Mutating a minibinder against a Caulobacter FecR domain protein

The target is a FecR N-terminal domain-containing protein from Caulobacter, or possibly one domain of it: MRTQAPTDRPDKNALDEAVAWLRVLWTVPVSNEDLAGFFRWSQQKPAARAVYDDLSRRVHAALMAEPPL

The starting design is an 82-residue minibinder: MSEEEIERIVSRIVREIRRKLSSENYLRDKARDRLREVEKEGGELSREEKIEALKLFFSILMPDVSDDELTEFVEEILEELA

Structure prediction before any mutation:
């Protein structure tokens, strides 16, 4: 993104990108290119990576908290 | 942006994951697919190389799991795949 301000909050684009990566990493077989792309994106957009981490933590906790019936 | 919106997104994704993969097998299936992808490029991996590859991968799926817990998890999965 073009902004360098340290006070940026996650915006809609950061949320949309984090959700897209979460779906790729959790549901689609992950290629080497996808994984490399994730790490590159993560380094370029640390605020978006923080959103991803929060979502991924919540997804993992939900999967572990609800036993199968 | 609200906590309710975040919760709706999370619930939708969890439902998608559960629909596509069984709850007990999805991590094992992902580990197998991940190792197959890595081995396409570099050939057969040693056990230690497999552990490192899976730890890197699962670290981004489970960012709150400690390094030691991740190692134990990955070692257990490798025994199941063997």
């Amino acid at each position: 993104m073009r902004t360098q301000a340290p006070t940026d909050r996650p915006d809609k684009n950061a949320l949309d990108e984090a959700v897209a990566w979460l779906r790729v990493l959790w549901t689609v077989p992950v290629s080497n290119e996808d994984l490399a792309g994730f790490f590159r994106w993560s380094q370029q957009k640390p605020a978006a990576r923080a959103v991803y981490d929060d979502l991924s933590r919540r997804v993992h906790a939900a999967l572990m908290a609800e036993p199968p019936l | 942006m609200s906590e309710e919106e975040i919760e709706r997104i999370v619930s939708r994704i969890v439902r998608e994951i559960r629909r596509k993969l069984s709850s007990e097998n999805y991590l094992r299936d992902k580990a197998r697919d991940r190792l197959r992808e890595v081995e396409k490029e570099g050939g057969e991996l040693s056990r230690e190389e497999k552990i490192e590859a899976l730890k890197l991968f699962f670290s981004i799926l489970m960012p709150d799991v400690s390094d030691d817990e991740l190692t134990e998890f990955v070692e257990e999965i490798l025994e199941e795949l063997a």

The site is mostly helical. The binder's first helix lies along target Leu15, Leu22, Arg23, Arg58 and Val59, its second meets Trp26 and the stretch through Asn32, and its third reaches Leu25, Phe38 and Phe39. All structures and outcomes here are computer predictions, not measurements. Each round mutates the best design so far, called the parent.

What does changing binder isoleucine 13 to valine do? It is predicted to be advantageous, and the variant becomes the parent. Valine is one carbon smaller but still rests against target Leu22 and Val59, while binder Asp64 loses its salt bridge to target Arg57. These contacts don't explain the gain.

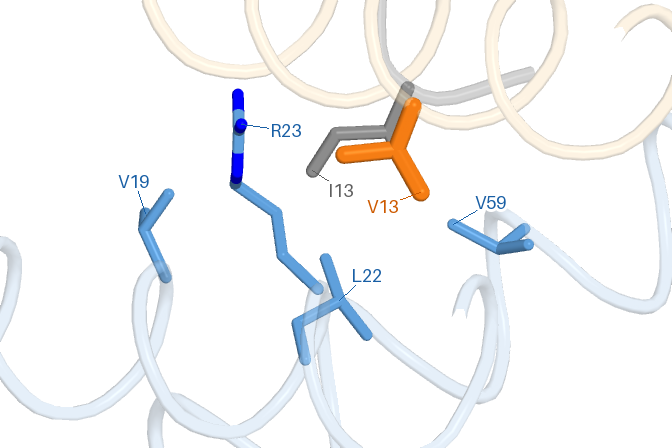
Isoleucine 13 (gray) to valine (orange), with target Val19, Leu22, Arg23 and Val59 in blue. Throughout, dashed lines are the polar contacts of just the one model drawn; the discussion ignores those that don't recur across predictions.

What about leucine 21 to valine with leucine 27 to lysine? The pair is predicted to be severely damaging. Both leucines lay against target Trp26, Leu21 only lightly, and the variant cannot be placed reliably. A charge on this nonpolar surface may be responsible.

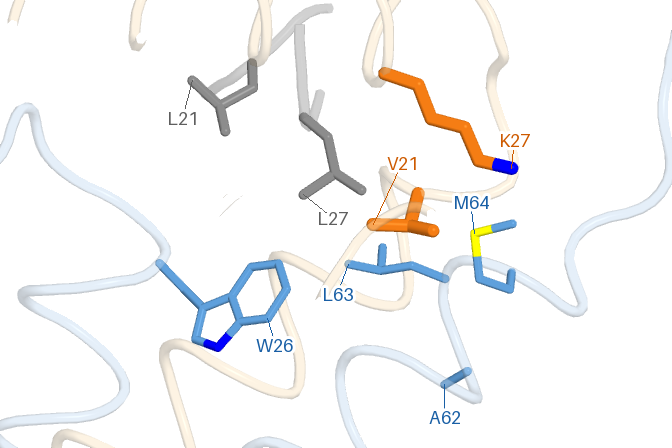
Leucine 21 to valine and leucine 27 to lysine, overlaid on the parent's pose near target Trp26 and Leu63.

How do valine 10 to glycine and isoleucine 60 to leucine fare? They are predicted to stabilize the complex, and both carry forward. Leu60 keeps the contacts with target Leu25, Phe38 and Phe39. Gly10 largely gives up valine's packing against target Arg58 and Val59, but binder Ser11 gains a hydrogen bond to Arg58. The helix may settle differently, or leucine may fit better.

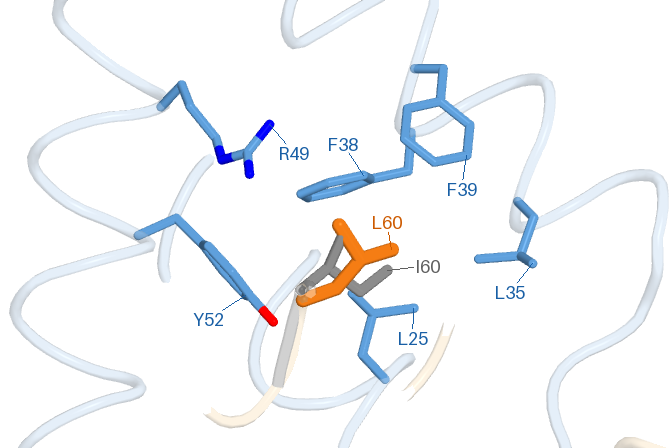
Isoleucine 60 to leucine, among target Leu25, Phe38, Phe39 and Tyr52.

What happens with glutamate 16 to isoleucine? This is predicted to destabilize the complex sharply. Glutamate formed a salt bridge with target Arg23, which isoleucine only grazes, and binder Ser11 loses its bond to Arg58. The position appears to need its negative charge.

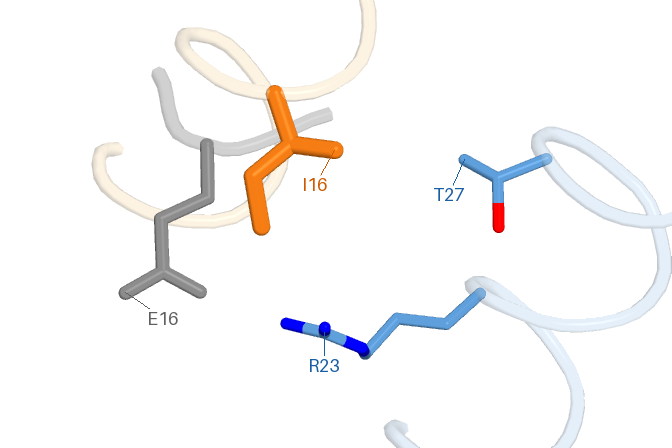
Glutamate 16 to isoleucine near target Arg23 and Thr27, with the parent overlaid on the new pose.

What if valine 13 returns to isoleucine, alongside lysine 30 to leucine? The combination is predicted to be damaging. Ile13 touches more of the target, but Leu30, though still against target Trp26, cannot make lysine's hydrogen bonds to the backbone of Leu25 and Val28. Both that loss and undoing the earlier valine mutation could contribute.

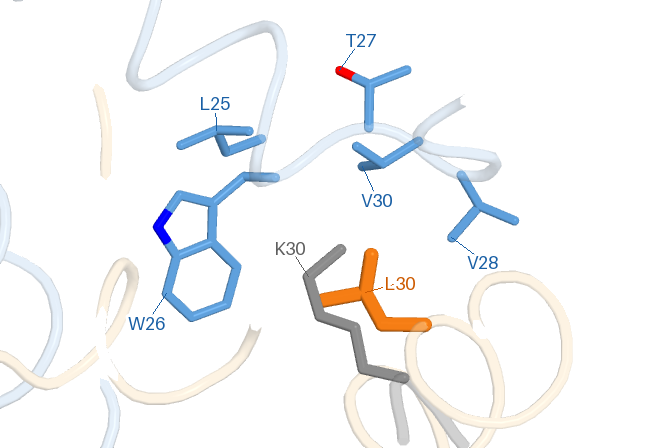
Lysine 30 to leucine, beside target Leu25, Trp26 and Val28.

How does the parent take lysine 20 to arginine with leucine 61 to phenylalanine? Heavy damage is predicted. Position 20 still touches target Thr27. Phe61 stays against target Leu25 and Trp26 but loses its backbone hydrogen bond to Ser56, and binder Leu60 comes off Leu25, suggesting that the ring crowds this patch.

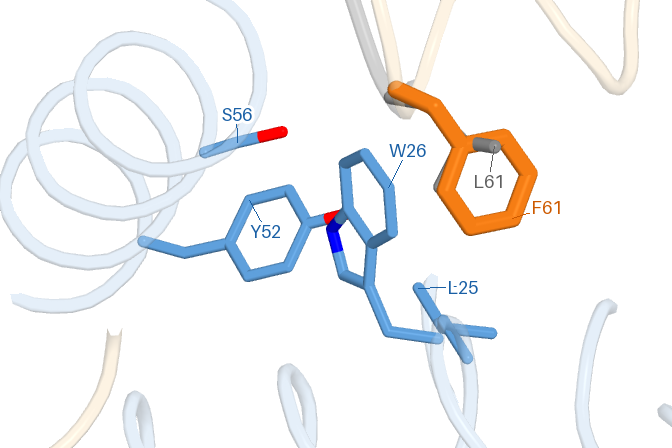
Leucine 61 to phenylalanine, with target Leu25, Trp26 and Ser56.

What comes of phenylalanine 57 to valine and methionine 62 to lysine? They are predicted to destabilize the complex greatly. Lys62 adds a hydrogen bond to target His60, but the short Val57 no longer reaches target Val30. Binder Arg34 and Glu37 also lose hydrogen bonds to that stretch, so the ring may have supported its neighbors.

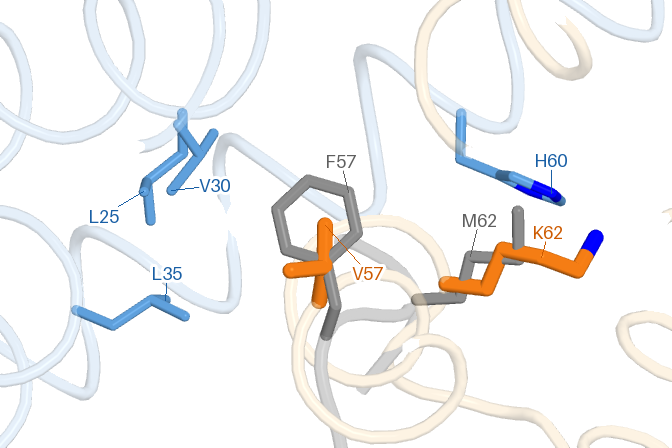
Phenylalanine 57 to valine and methionine 62 to lysine, with target Val30, Leu35 and His60.

And arginine 34 to valine with methionine 62 to tyrosine? This round is predicted to be very damaging too. Tyr62 adds contact with target Trp26, but Val34 cannot replace arginine's hydrogen bonds to target Asn32 and the Val30 backbone. Those bonds are a plausible cause, though this round and the previous one both remove Met62.

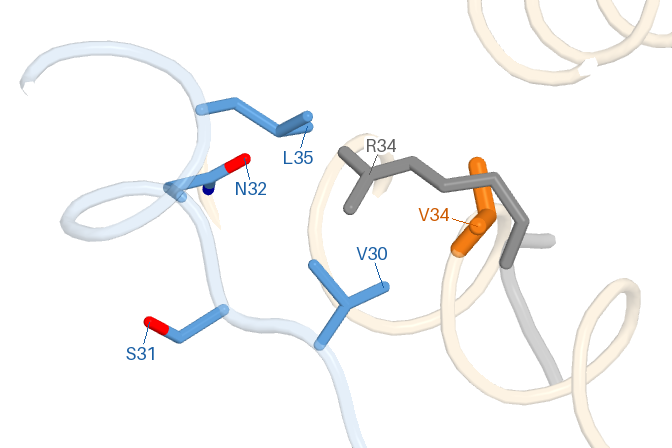
Arginine 34 to valine, near target Val30, Asn32 and Leu35.

What do tyrosine 26 to phenylalanine and leucine 27 to phenylalanine bring? They are predicted to be advantageous and join the parent. Binder Phe26 gives up a hydrogen bond to the backbone of target Trp26 but stays against that residue and adds Leu63. Phe27 keeps target Leu63 and reaches Met64. Broader coverage of this nonpolar surface probably outweighs the lost bond.

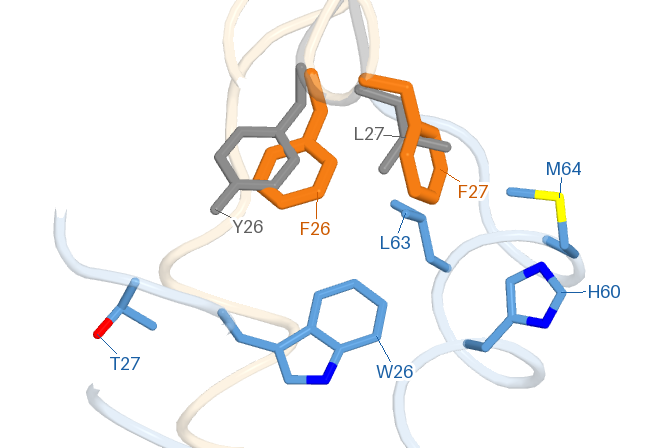
Tyrosine 26 and leucine 27 each to phenylalanine, with target Trp26, Leu63 and Met64.

What follows from arginine 18 to serine and proline 63 to alanine? The mutations are predicted to destabilize the complex. Ser18 loses arginine's hydrogen bond to the target Ala62 backbone and most of its packing, while Ala63 only brushes target Asp53, where proline sat snugly. Either shortening could matter.

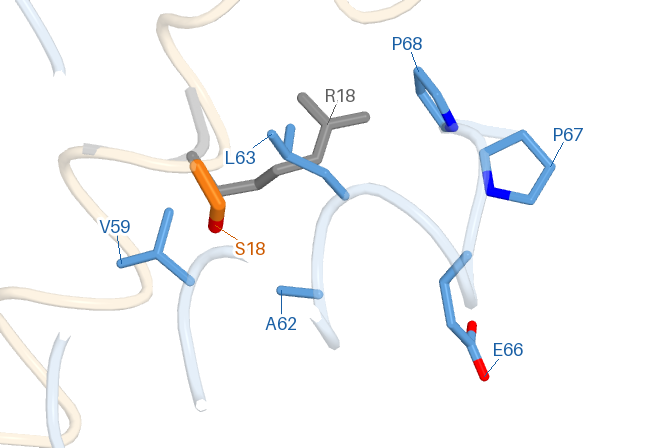
Arginine 18 to serine, near target Val59, Ala62 and Leu63.

How about methionine 1 to arginine with arginine 18 to lysine? This is predicted to be damaging. Lys18 keeps the bond to target Ala62 and trades Leu63 contact for a salt bridge with Glu66. Arg1 loses methionine's contacts with target Arg9 and Lys12, perhaps through charge repulsion.

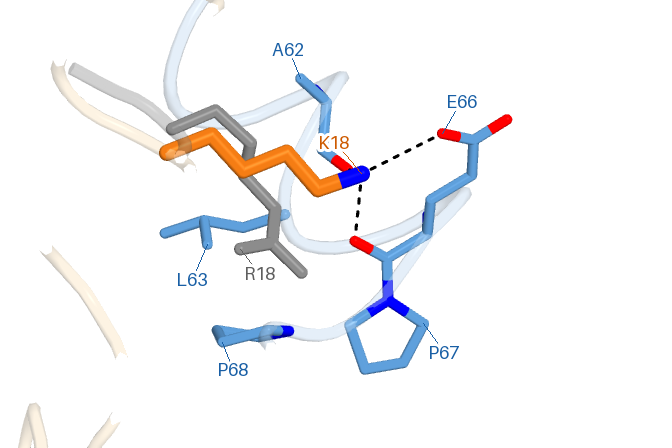
Arginine 18 to lysine, with target Ala62, Leu63 and Glu66.

What is the effect of phenylalanine 57 to arginine plus leucine 60 to lysine? They are predicted to destabilize the complex severely, and no dependable binding arrangement emerges. The old side chains covered target Val30, Leu25, Phe38 and Phe39, where burying two positive charges would likely be costly.

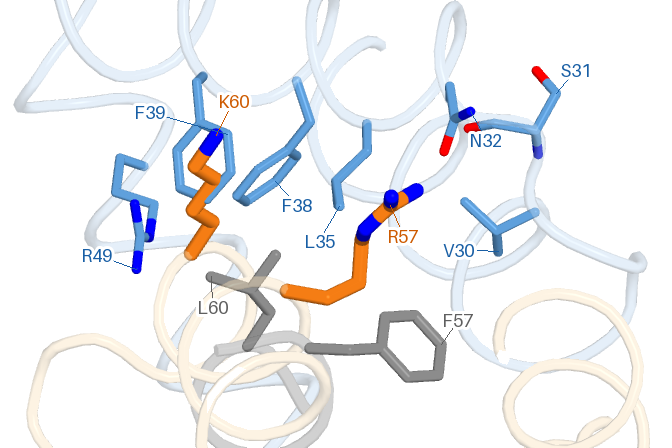
Phenylalanine 57 to arginine and leucine 60 to lysine, overlaid on the parent's pose near target Val30, Phe38 and Phe39.

Where do methionine 1 to glutamine and serine 23 to methionine lead? The prediction is substantial damage. Met23 gains contact with target Leu63, but Gln1 lets go of target Arg9 and Lys12, and binder Glu7 and Ser11 both lose their links to target Arg58. The start of the first helix may have shifted.

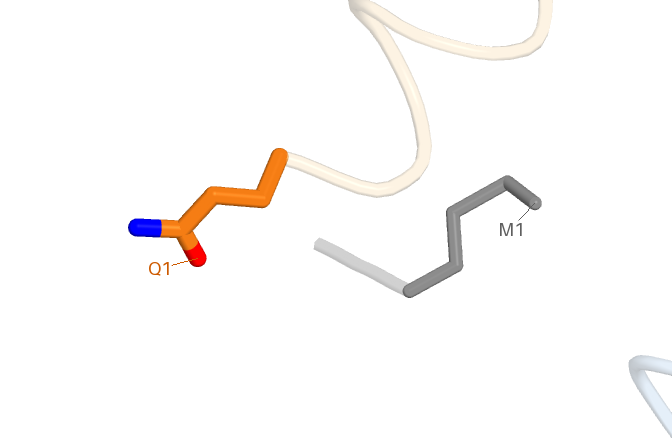
Methionine 1 to glutamine, with the parent overlaid on the new pose and no target residue close enough to draw.

What of isoleucine 17 to glutamate with glutamate 41 to glutamine? The pair is predicted to be damaging. Position 41 hardly meets target Asn32 either way. Glu17 gains a salt bridge to target Arg23 but abandons Leu22, Trp26 and Val59, which looks like a poor trade.

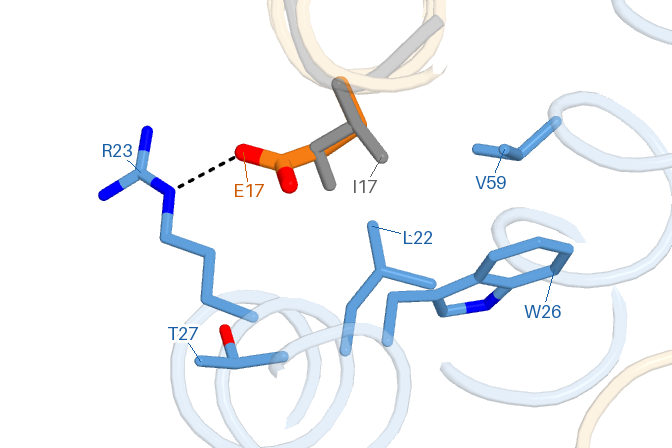
Isoleucine 17 to glutamate, among target Leu22, Arg23, Trp26 and Val59.

How do methionine 1 to leucine and arginine 18 to tyrosine turn out? They are predicted to be strongly destabilizing. Leu1 leaves target Arg9 and Lys12 despite being uncharged, so repulsion alone cannot explain the contact losses at this position. Tyr18 stays on target Leu63 but bonds to the backbone of Glu66 instead of Ala62.

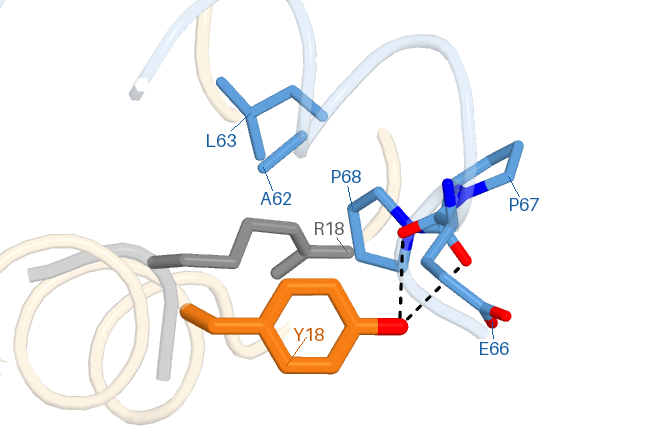
Arginine 18 to tyrosine, beside target Ala62, Leu63 and Glu66.

What does aspartate 64 to histidine do? It is predicted to be tolerated, with essentially no change, so the parent stays. Histidine still touches target Arg57 and exchanges the salt bridge there for packing and a hydrogen bond with His60. The two effects seem to cancel.

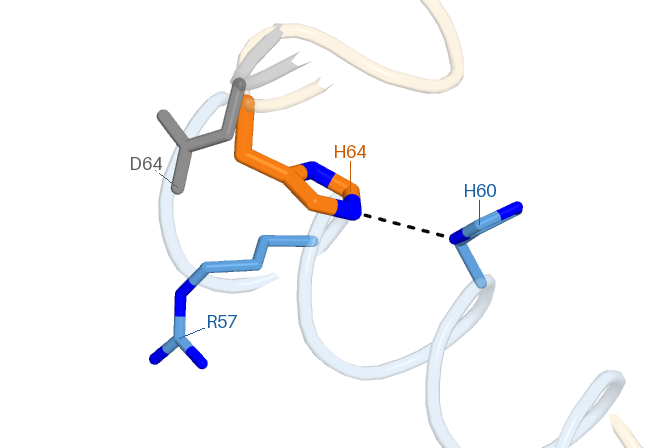
Aspartate 64 to histidine, with target Arg57 and His60.

And arginine 34 to tyrosine with leucine 61 to tyrosine? These are predicted to destabilize the complex. Tyr34 leans on target Leu35 but loses the hydrogen bonds to Val30 and Asn32. Tyr61 gains a bond to the target Leu25 backbone but, like phenylalanine earlier, loses the one to Ser56. Either loss could be responsible.

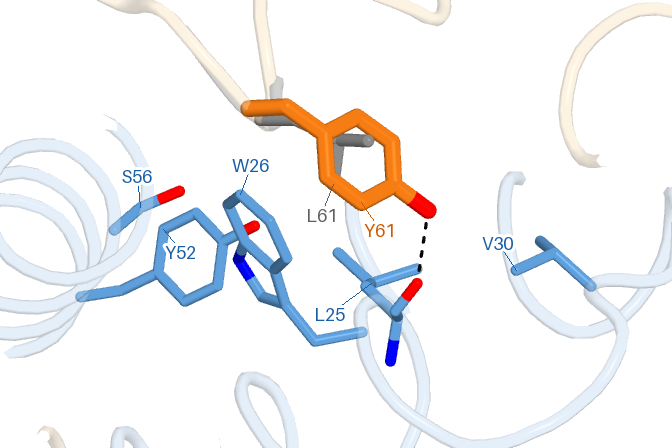
Leucine 61 to tyrosine, near target Leu25, Trp26 and Ser56.

The best design carries valine 10 to glycine, isoleucine 13 to valine, tyrosine 26 to phenylalanine, leucine 27 to phenylalanine and isoleucine 60 to leucine. It is predicted to form a far more stable complex than the starting design, with a confidently modelled interface: MSEEEIERIGSRVVREIRRKLSSENFFRDKARDRLREVEKEGGELSREEKIEALKLFFSLLMPDVSDDELTEFVEEILEELA

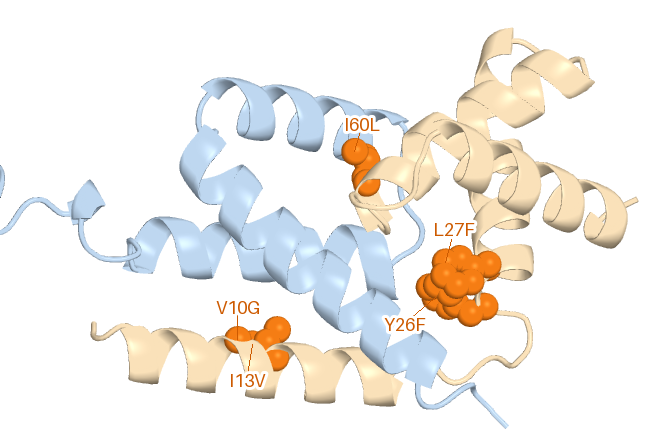
The final complex, with the target pale blue, the binder pale orange and the mutated side chains as orange spheres.

For this target, the predictions favor a nonpolar center. Binder Ile17 covers target Leu22, Trp26 and Val59, binder Phe26 and Phe27 cover Trp26, Leu63 and Met64, and binder Phe57, Leu60 and Leu61 cover Leu25, Val30, Phe38 and Phe39. Valine is preferred to isoleucine at binder position 13.

Around that center they favor specific polar partners: binder Glu16 for target Arg23, and the long donors Arg18, Lys30 and Arg34 for the target's backbone. Binder Met1 and Met62 look worth keeping, while position 64 accepts aspartate or histidine. Most mutations came in pairs, so only the lessons at 13, 16 and 64 rest on single changes. With that caution, the predictions argue against putting charges in the nonpolar center, placing rings at 61, shrinking Phe57, or swapping the polar anchors for nonpolar side chains.